# Mutating a minibinder against Holdemania dihydrofolate reductase

The target is dihydrofolate reductase from Holdemania: MEITMIAALDEVGGLGKAGRMPWHCPADLRQFQAYTMGKPLLMGRKTAEPLRRRLLGRQLIIQSRTMKDPDFPVVRTVNEALAWMAARPEFDELVIGGGGEIYALWLPYAAHLRISRIAGRFDCDTFFPKWDPQEWICRKQSEEDGFLLEEWDRTKL

The starting binder is: SEEERRARVERLYERLERKLERGEAKSDRYRRQIESAITLAALYLEMAGNADAARRELDPYLN

Structure prediction before any mutation:
């Protein structure tokens, strides 16, 4: 079972400002939707709450210490999320969709980073966690419409 | 206003969601296209704060 973090970042690793992406990149949102389709997608409460009824065609998992939801699985910890996945062997990848606290929590467990690099600096107030370049290799970079897609794998040591 | 633009997107969601619930999509392919459009519209509206882009994603499926 693989754990992938998917995120769009500005040139300095910024994720957002005032709870929103400050850039407009339609191709990145289409890439996000296409990549997450049919997969478990884990998001923190703040990110998930406005989207949860509309993330169709994928299995949303909400991570929150206190939230309860009758329609979506809610996990409180990384271990609860891993147990949820272990009970469902038809899924071979868990995708982590943010926000910033969730990315920081999941970075130690992730084997893959799928990063959309947006040109420019957007004065963000939320940032993606720094990852150790000695533990990761960028195996592929693809120029897309309005972003550079970076695919990183954790190296085995 | 931004409130009016958001409310318009919410009404369009409801129309398309009712269409899916009633089984009115022409085919399984068309059904998946509508579901995709709803998801993209939600990403534009909620993640990017762009209600006009959200509405534009839904429009092709309303008529």
């Amino acid at each position: 079972m693989e754990i992938t973090m998917i995120a769009a970042l500005d040139e300095v690793g910024g994720l957002g400002k005032a709870g929103r992406m400050p850039w407009h990149c339609p191709a990145d949102l289409r890439q996000f939707q296409a990549y997450t389709m049919g997969k478990p997608l884990l998001m923190g409460r703040k990110t998930a709450e406005p989207l949860r009824r509309r993330l169709l065609g994928r299995q949303l998992i909400i991570q929150s210490r206190t939230m309860k939801d009758p329609d979506f699985p809610v996990v409180r910890t990384v271990n609860e999320a891993l147990a949820w996945m272990a009970a469902r062997p038809e899924f071979d990848e868990l995708v982590i969709g943010g926000g910033g606290e969730i990315y920081a929590l999941w970075l130690p467990y992730a084997a893959h980073l799928r990063i959309s690099r947006i040109a420019g600096r957007f004065d963000c107030d939320t940032f993606f966690p720094k990852w150790d370049p000695q533990e990761w290799i960028c195996r592929k970079q693809s120029e897309e419409d309005g972003f550079l897609l970076e695919e990183w794998d954790r190296t085995k040591l | 206003s931004e409130e009016e633009r958001r409310a318009r997107v919410e009404r369009l969601y409801e129309r398309l969601e009712r269409k899916l619930e009633r089984g009115e999509a022409k085919s399984d392919r068309y059904r998946r296209q509508i579901e995709s459009a709803i998801t993209l519209a939600a990403l534009y509206l909620e993640m990017a704060g762009n209600a006009d882009a959200a509405r534009r994603e839904l429009d092709p499926y309303l008529n």

All structures and effects on binding described here are computed predictions, not measurements.

Step 1. The starting binder is the first reference, the design to beat. Its helix 2 receives p.Ala48Tyr, where alanine only grazes target Met21 and Trp23. Predicted affinity rises, and this variant becomes the reference. Tyrosine lies against target Met21, Trp23, His24, Cys25 and Leu29 and hydrogen-bonds to the Cys25 backbone, so it probably supplies both surface coverage and a polar partner for this loop.

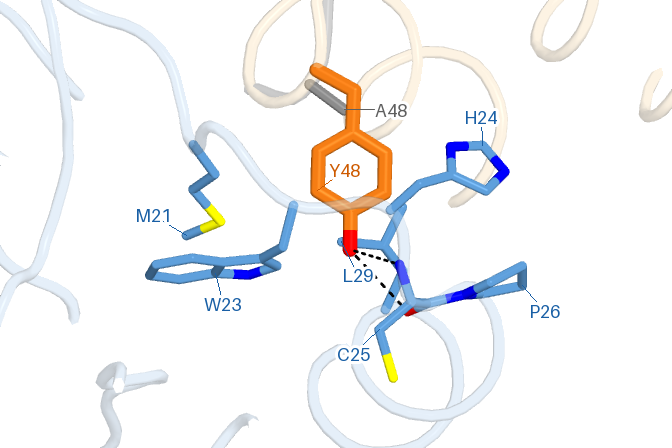
The p.Ala48Tyr mutation, with the old side chain gray, the new one orange, and target residues including Met21, Trp23 and Cys25 blue. Only one of the repeated predictions is pictured each time, with dashes for its possible hydrogen bonds; the description keeps to bonds found in a majority of the models.

Step 2. The mutation p.Tyr48Phe removes the hydroxyl from the ring that bonds to target Cys25. This is expected to hurt, so tyrosine stays. Phenylalanine touches the same residues without the hydrogen bond, suggesting that a purely nonpolar ring suits this loop less well.

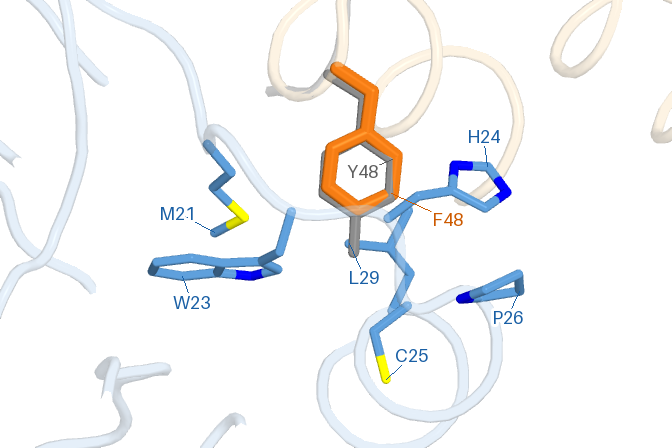
The p.Tyr48Phe mutation beside target Trp23, His24 and Cys25.

Step 3. Two mutations come together: p.Tyr13Leu in helix 1, where tyrosine rests on target Arg54, and p.Ser36Thr in helix 2, where serine hydrogen-bonds to target Gln33. The pair is expected to help, and both enter the reference. Leucine still touches Arg54, while threonine keeps the bond and adds packing against Gln33. Its extra methyl may contribute, but neither mutation is tested alone.

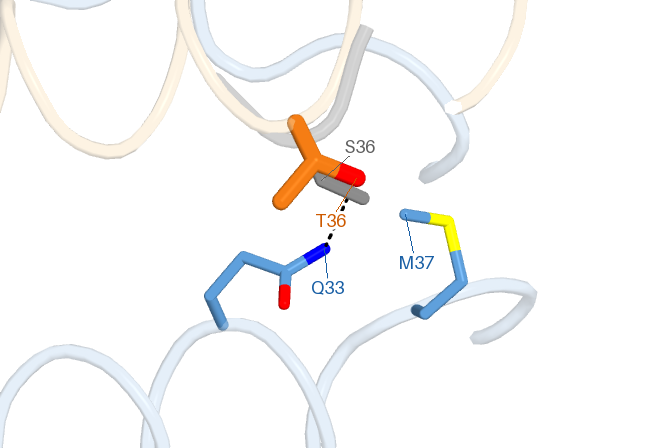
The p.Ser36Thr mutation with target Gln33 and Met37.

Step 4. In helix 2, p.Leu43Glu replaces a side chain nestled against target Leu29, Phe32 and Leu51. Predicted affinity falls sharply, and leucine is retained. Glutamate loses Leu51, and binder Tyr48 no longer packs against target Cys25. The likely cost is burying a charge among hydrophobic residues.

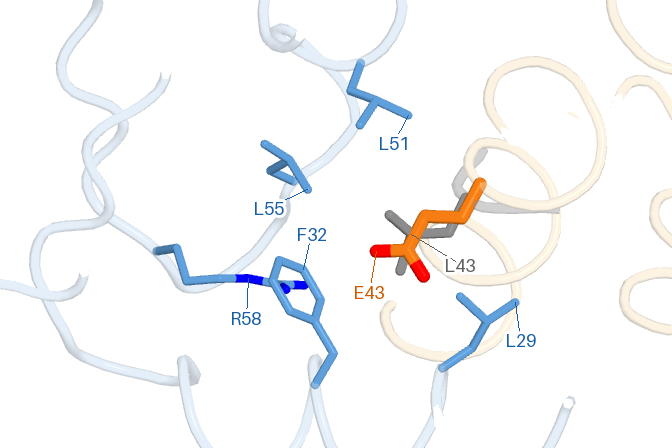
The p.Leu43Glu mutation among target Leu29, Phe32 and Leu51.

Step 5. Next along the helix, p.Tyr44His changes a ring that touches target His24, Pro26 and Leu29. Predicted affinity rises, and histidine is carried forward. The smaller ring keeps Pro26 and Leu29 but gives up His24, so the contacts do not explain the gain.

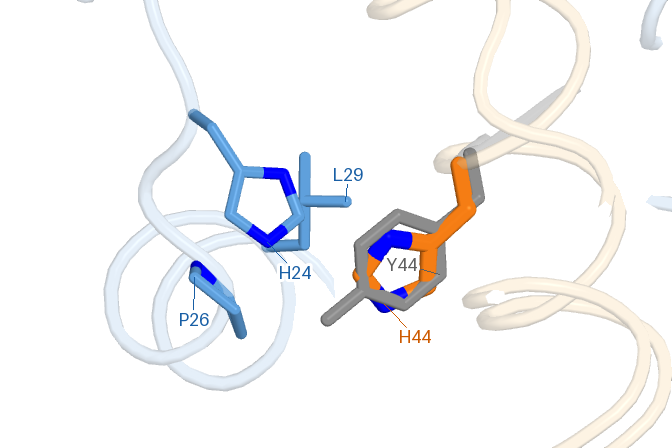
The p.Tyr44His mutation near target His24, Pro26 and Leu29.

Step 6. Helix 2 takes both p.Leu40Thr and p.Glu46Met. The leucine contacts target Leu29, Arg30 and Gln33, and the glutamate lies against target Pro50 and Leu51. Together they are expected to hurt badly, and neither is kept. Methionine preserves glutamate's contacts, but threonine trades leucine's packing for a hydrogen bond to Gln33. Binder Thr36 also stops packing against Gln33, and binder Asn50 loses its hydrogen bond to target His24. Reduced coverage at position 40 is a plausible cause, though the effects cannot be separated.

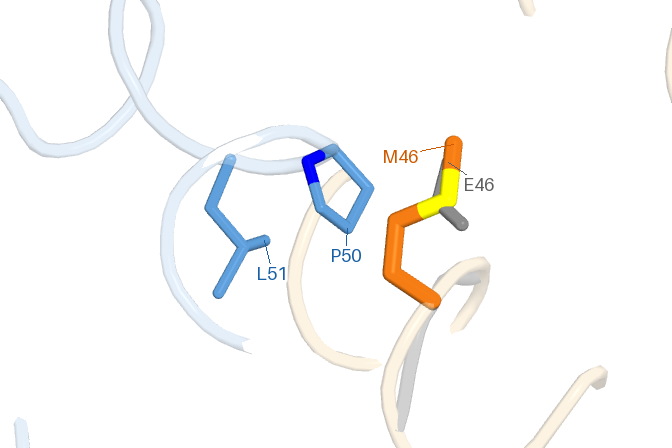
The p.Glu46Met mutation with target Pro50 and Leu51.

Step 7. With p.Tyr48Gln, a flexible amide replaces the ring spanning the target loop from Met21 to Cys25. Predicted affinity holds about level, and the reference stands. Glutamine retains most of the packing, bonds to the Cys25 backbone and adds a backbone hydrogen bond with target His24. Binder Asn50 gains packing against His24, while binder Leu40 loses target Leu29. An aromatic ring appears dispensable here.

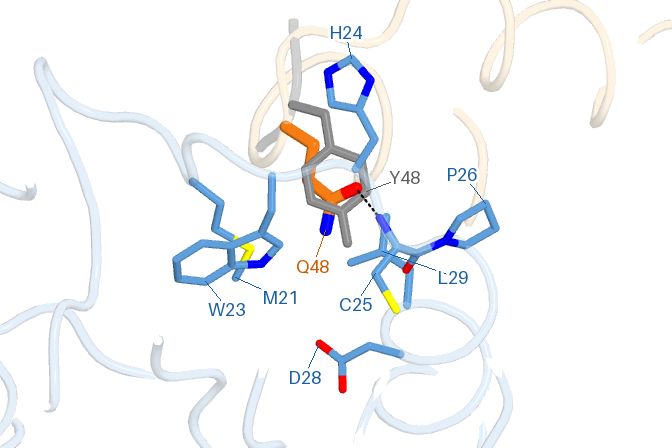
The p.Tyr48Gln mutation beside target Met21, His24 and Cys25.

Step 8. The mutation p.Thr39Glu alters a helix 2 residue that touches target Gln33 and Leu55 and hydrogen-bonds to the backbone of target Arg54 and Leu56. Little change is predicted, so threonine remains. Glutamate forms a salt bridge with target Arg58 and bonds to Gln33 and the Leu56 and Gly57 backbone, while binder Leu43 gains Leu55. However, binder Glu35 and Ile38 lose their packing against Leu56, as does binder Thr36 against Gln33. Gains and losses may cancel.

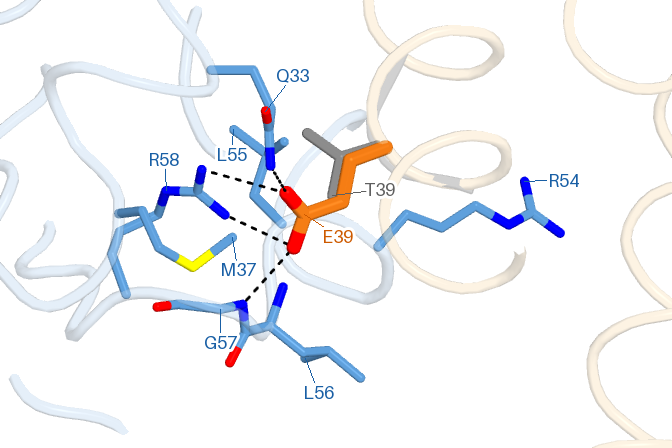
The p.Thr39Glu mutation with target Gln33, Leu56 and Arg58.

Step 9. In helix 1, p.Glu17Leu removes the charge that pairs with target Arg53 and Arg54. Predicted affinity is essentially unchanged, and the reference keeps glutamate. Leucine settles against target Leu56 instead, perhaps making up for the lost salt bridges.

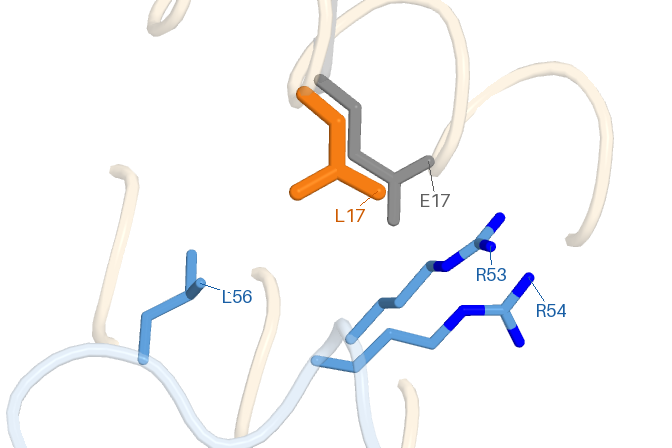
The p.Glu17Leu mutation near target Arg53, Arg54 and Leu56.

Step 10. The mutation p.Leu43Ile moves the branch point of the side chain facing target Leu29, Phe32 and Leu51. A large fall in predicted affinity follows, so leucine stays. Isoleucine keeps those partners and adds target Leu55, but binder Tyr48 loses packing against target His24 and Cys25, and binder Asn50 loses its bond to His24. Branching nearer the backbone may shift how the helix sits, which suggests that shape matters as well as hydrophobicity.

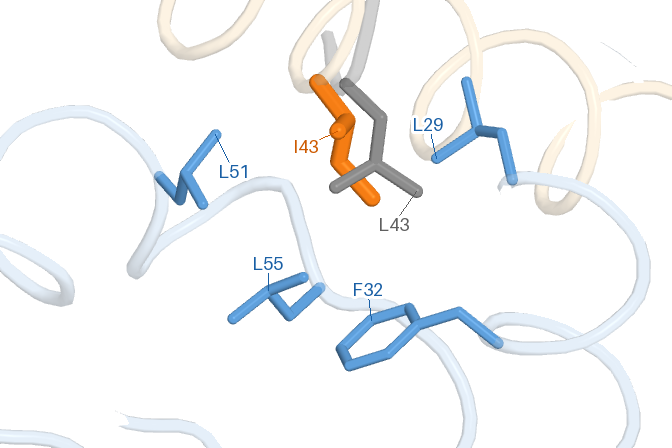
The p.Leu43Ile mutation among target Leu29, Phe32, Leu51 and Leu55.

Step 11. This step combines p.Glu35Met, at a helix 2 contact with target Leu56, and p.Leu40Phe, at the contact with target Leu29, Arg30 and Gln33. Predicted affinity falls, and both are dropped. Methionine still meets Leu56, but phenylalanine loses Leu29, and binder Thr36 stops packing against Gln33. The ring may fit poorly, although this pair alone cannot assign the blame.

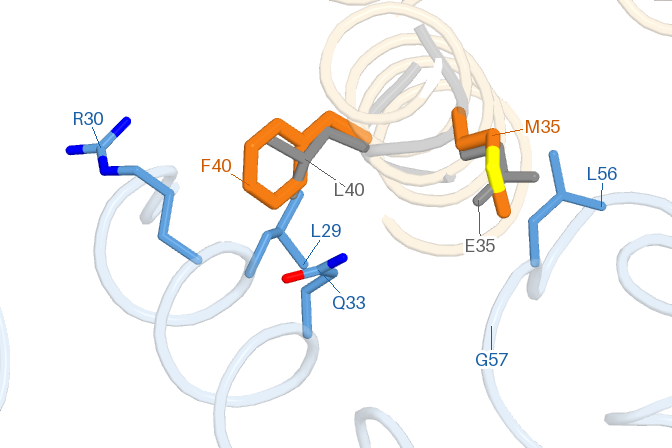
The p.Leu40Phe and p.Glu35Met mutations with target Leu29, Arg30, Gln33 and Leu56.

Step 12. Here p.Leu13Lys changes the residue resting on target Arg54, while p.Tyr48Trp enlarges the ring bonded to target Cys25. The combination is expected to hurt severely and is set aside. No reliable bound arrangement emerges, so new contacts cannot be read. Repulsion between lysine and Arg54, or crowding by tryptophan, could be responsible.

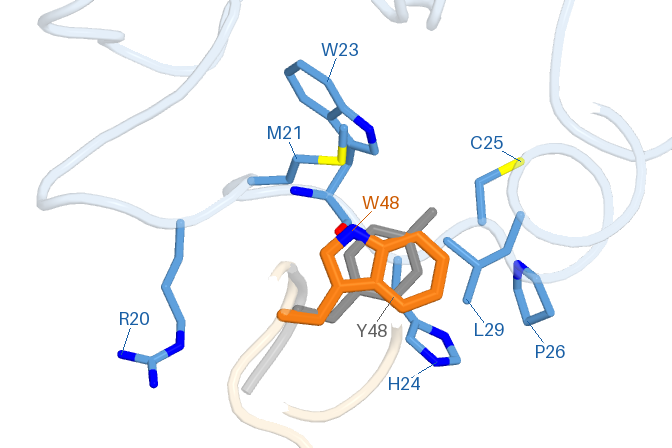
The p.Tyr48Trp mutation with target Met21, Trp23 and Cys25.

Step 13. The mutation p.Tyr48Glu puts an acid where tyrosine covers target Met21, Trp23, His24, Cys25 and Leu29. Predicted affinity scarcely moves, leaving the reference as it is. Glutamate contacts only His24, through packing and a hydrogen bond, and binder Arg6 no longer sits near the like-charged target Arg20. These changes may offset the lost coverage, and the Cys25 bond appears not to be essential.

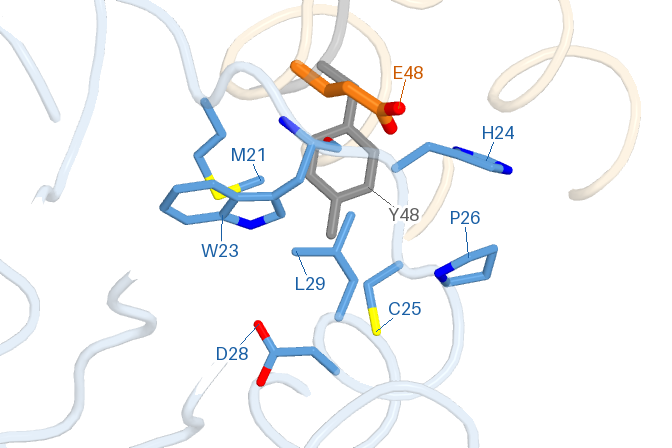
The p.Tyr48Glu mutation beside target Trp23, His24 and Cys25.

Step 14. In helix 2, p.Met47Tyr replaces a residue that lies against target Met21 and shares a backbone-to-backbone hydrogen bond with it. The expected effect is neutral, and methionine is retained. Tyrosine preserves both interactions and also reaches target Leu51. A bond between backbones needs no particular side chain, which may explain the tolerance.

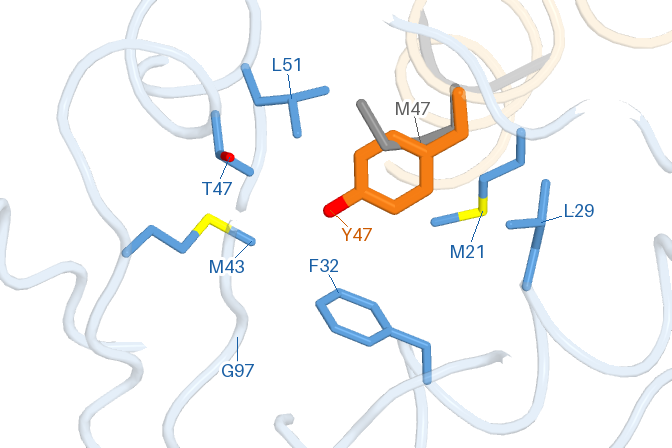
The p.Met47Tyr mutation with target residues including Met21 and Leu51.

Step 15. The mutation p.Tyr48Thr shortens the side chain covering the target loop around His24, while p.Asp52Glu alters a helix 3 residue with no lasting target contact. Predicted affinity stays about the same, and neither is adopted. Threonine touches only target Met21, and the glutamate finds no steady partner. The contacts do not explain why so much packing can be spared.

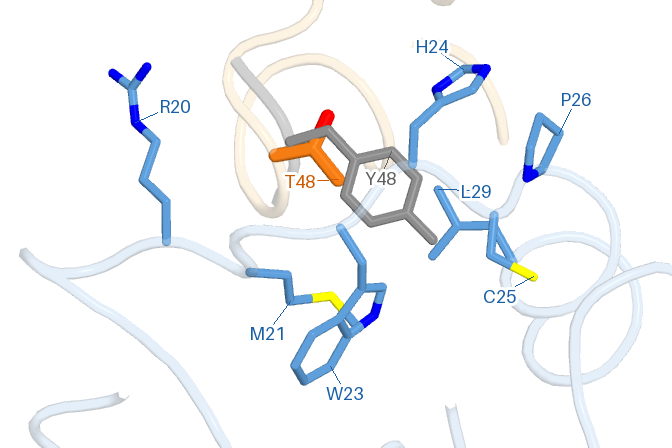
The p.Tyr48Thr mutation near target Met21, Trp23 and His24.

Step 16. Now p.Leu40Phe is made alone, at the leucine touching target Leu29, Arg30 and Gln33. It is expected to hurt, so leucine remains. Phenylalanine again loses Leu29, and binder Thr36 again loses its packing against Gln33. This mutation could therefore account for the fall in step 11, probably because a rigid ring fits this surface less well.

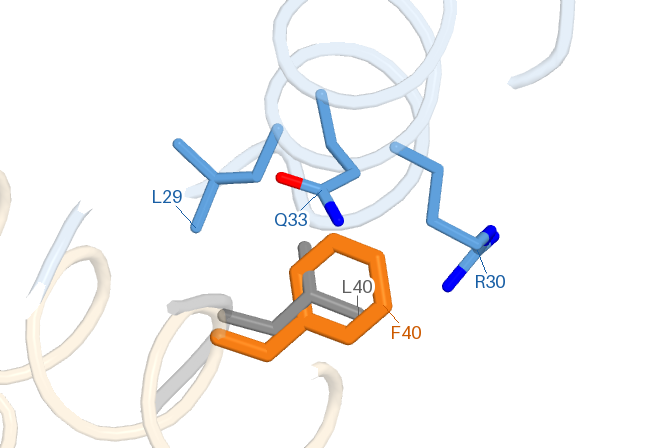
The p.Leu40Phe mutation beside target Leu29, Arg30 and Gln33.

Step 17. With p.Glu46Gln, the side chain against target Pro50 and Leu51 loses its charge. Predicted affinity is roughly steady, and the reference is unchanged. Glutamine makes the same contacts, suggesting that the charge contributes little here.

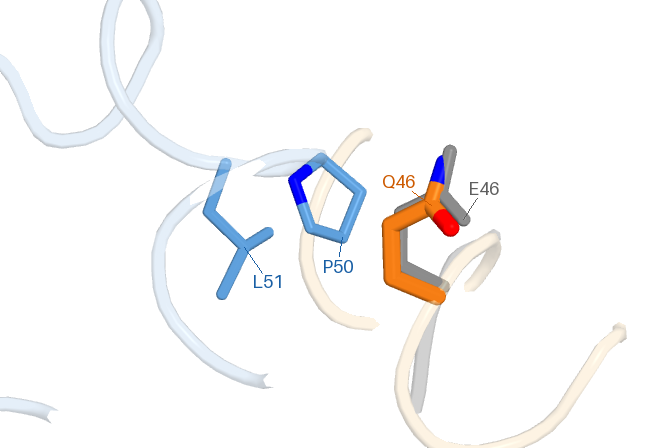
The p.Glu46Gln mutation with target Pro50 and Leu51.

The best design overall is the reference from step 5, carrying p.Tyr13Leu, p.Ser36Thr, p.Tyr44His and p.Ala48Tyr. Its predicted affinity is far above that of the start, and its interface is modelled with confidence.

Its sequence is: SEEERRARVERLLERLERKLERGEAKSDRYRRQIETAITLAALHLEMYGNADAARRELDPYLN

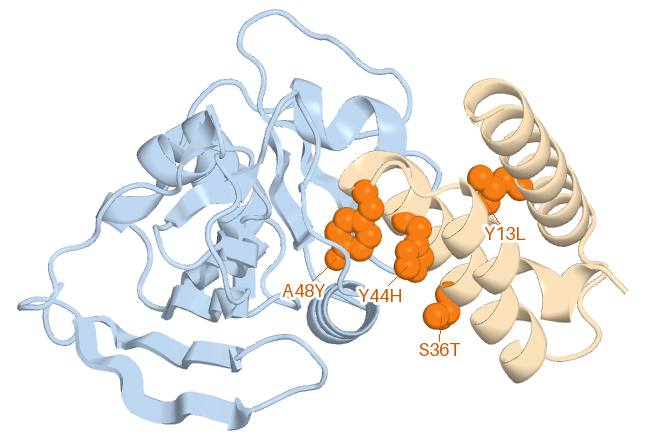
The final complex, with the target pale blue, the binder pale orange and side chains that differ from the start as orange spheres.

For this target, the predictions favor an interface carried mainly by binder helix 2. They prefer leucine at position 43, against target Leu29, Phe32 and Leu51, and at position 40, against target Leu29, Arg30 and Gln33. Histidine is favored over tyrosine at 44, and binder Leu13 and Thr36 are supported as a pair. Position 48 seems to want a side chain with a polar group facing the target loop from Met21 to Cys25: tyrosine, glutamine and glutamate fare alike, as does threonine alongside p.Asp52Glu. Binder positions 17, 39, 46 and 47 each tolerate an alternative without clear gain.

The predictions argue against glutamate or isoleucine at 43, phenylalanine at 40, and alanine or phenylalanine at 48. They also strongly disfavor p.Leu40Thr with p.Glu46Met, and p.Leu13Lys with p.Tyr48Trp.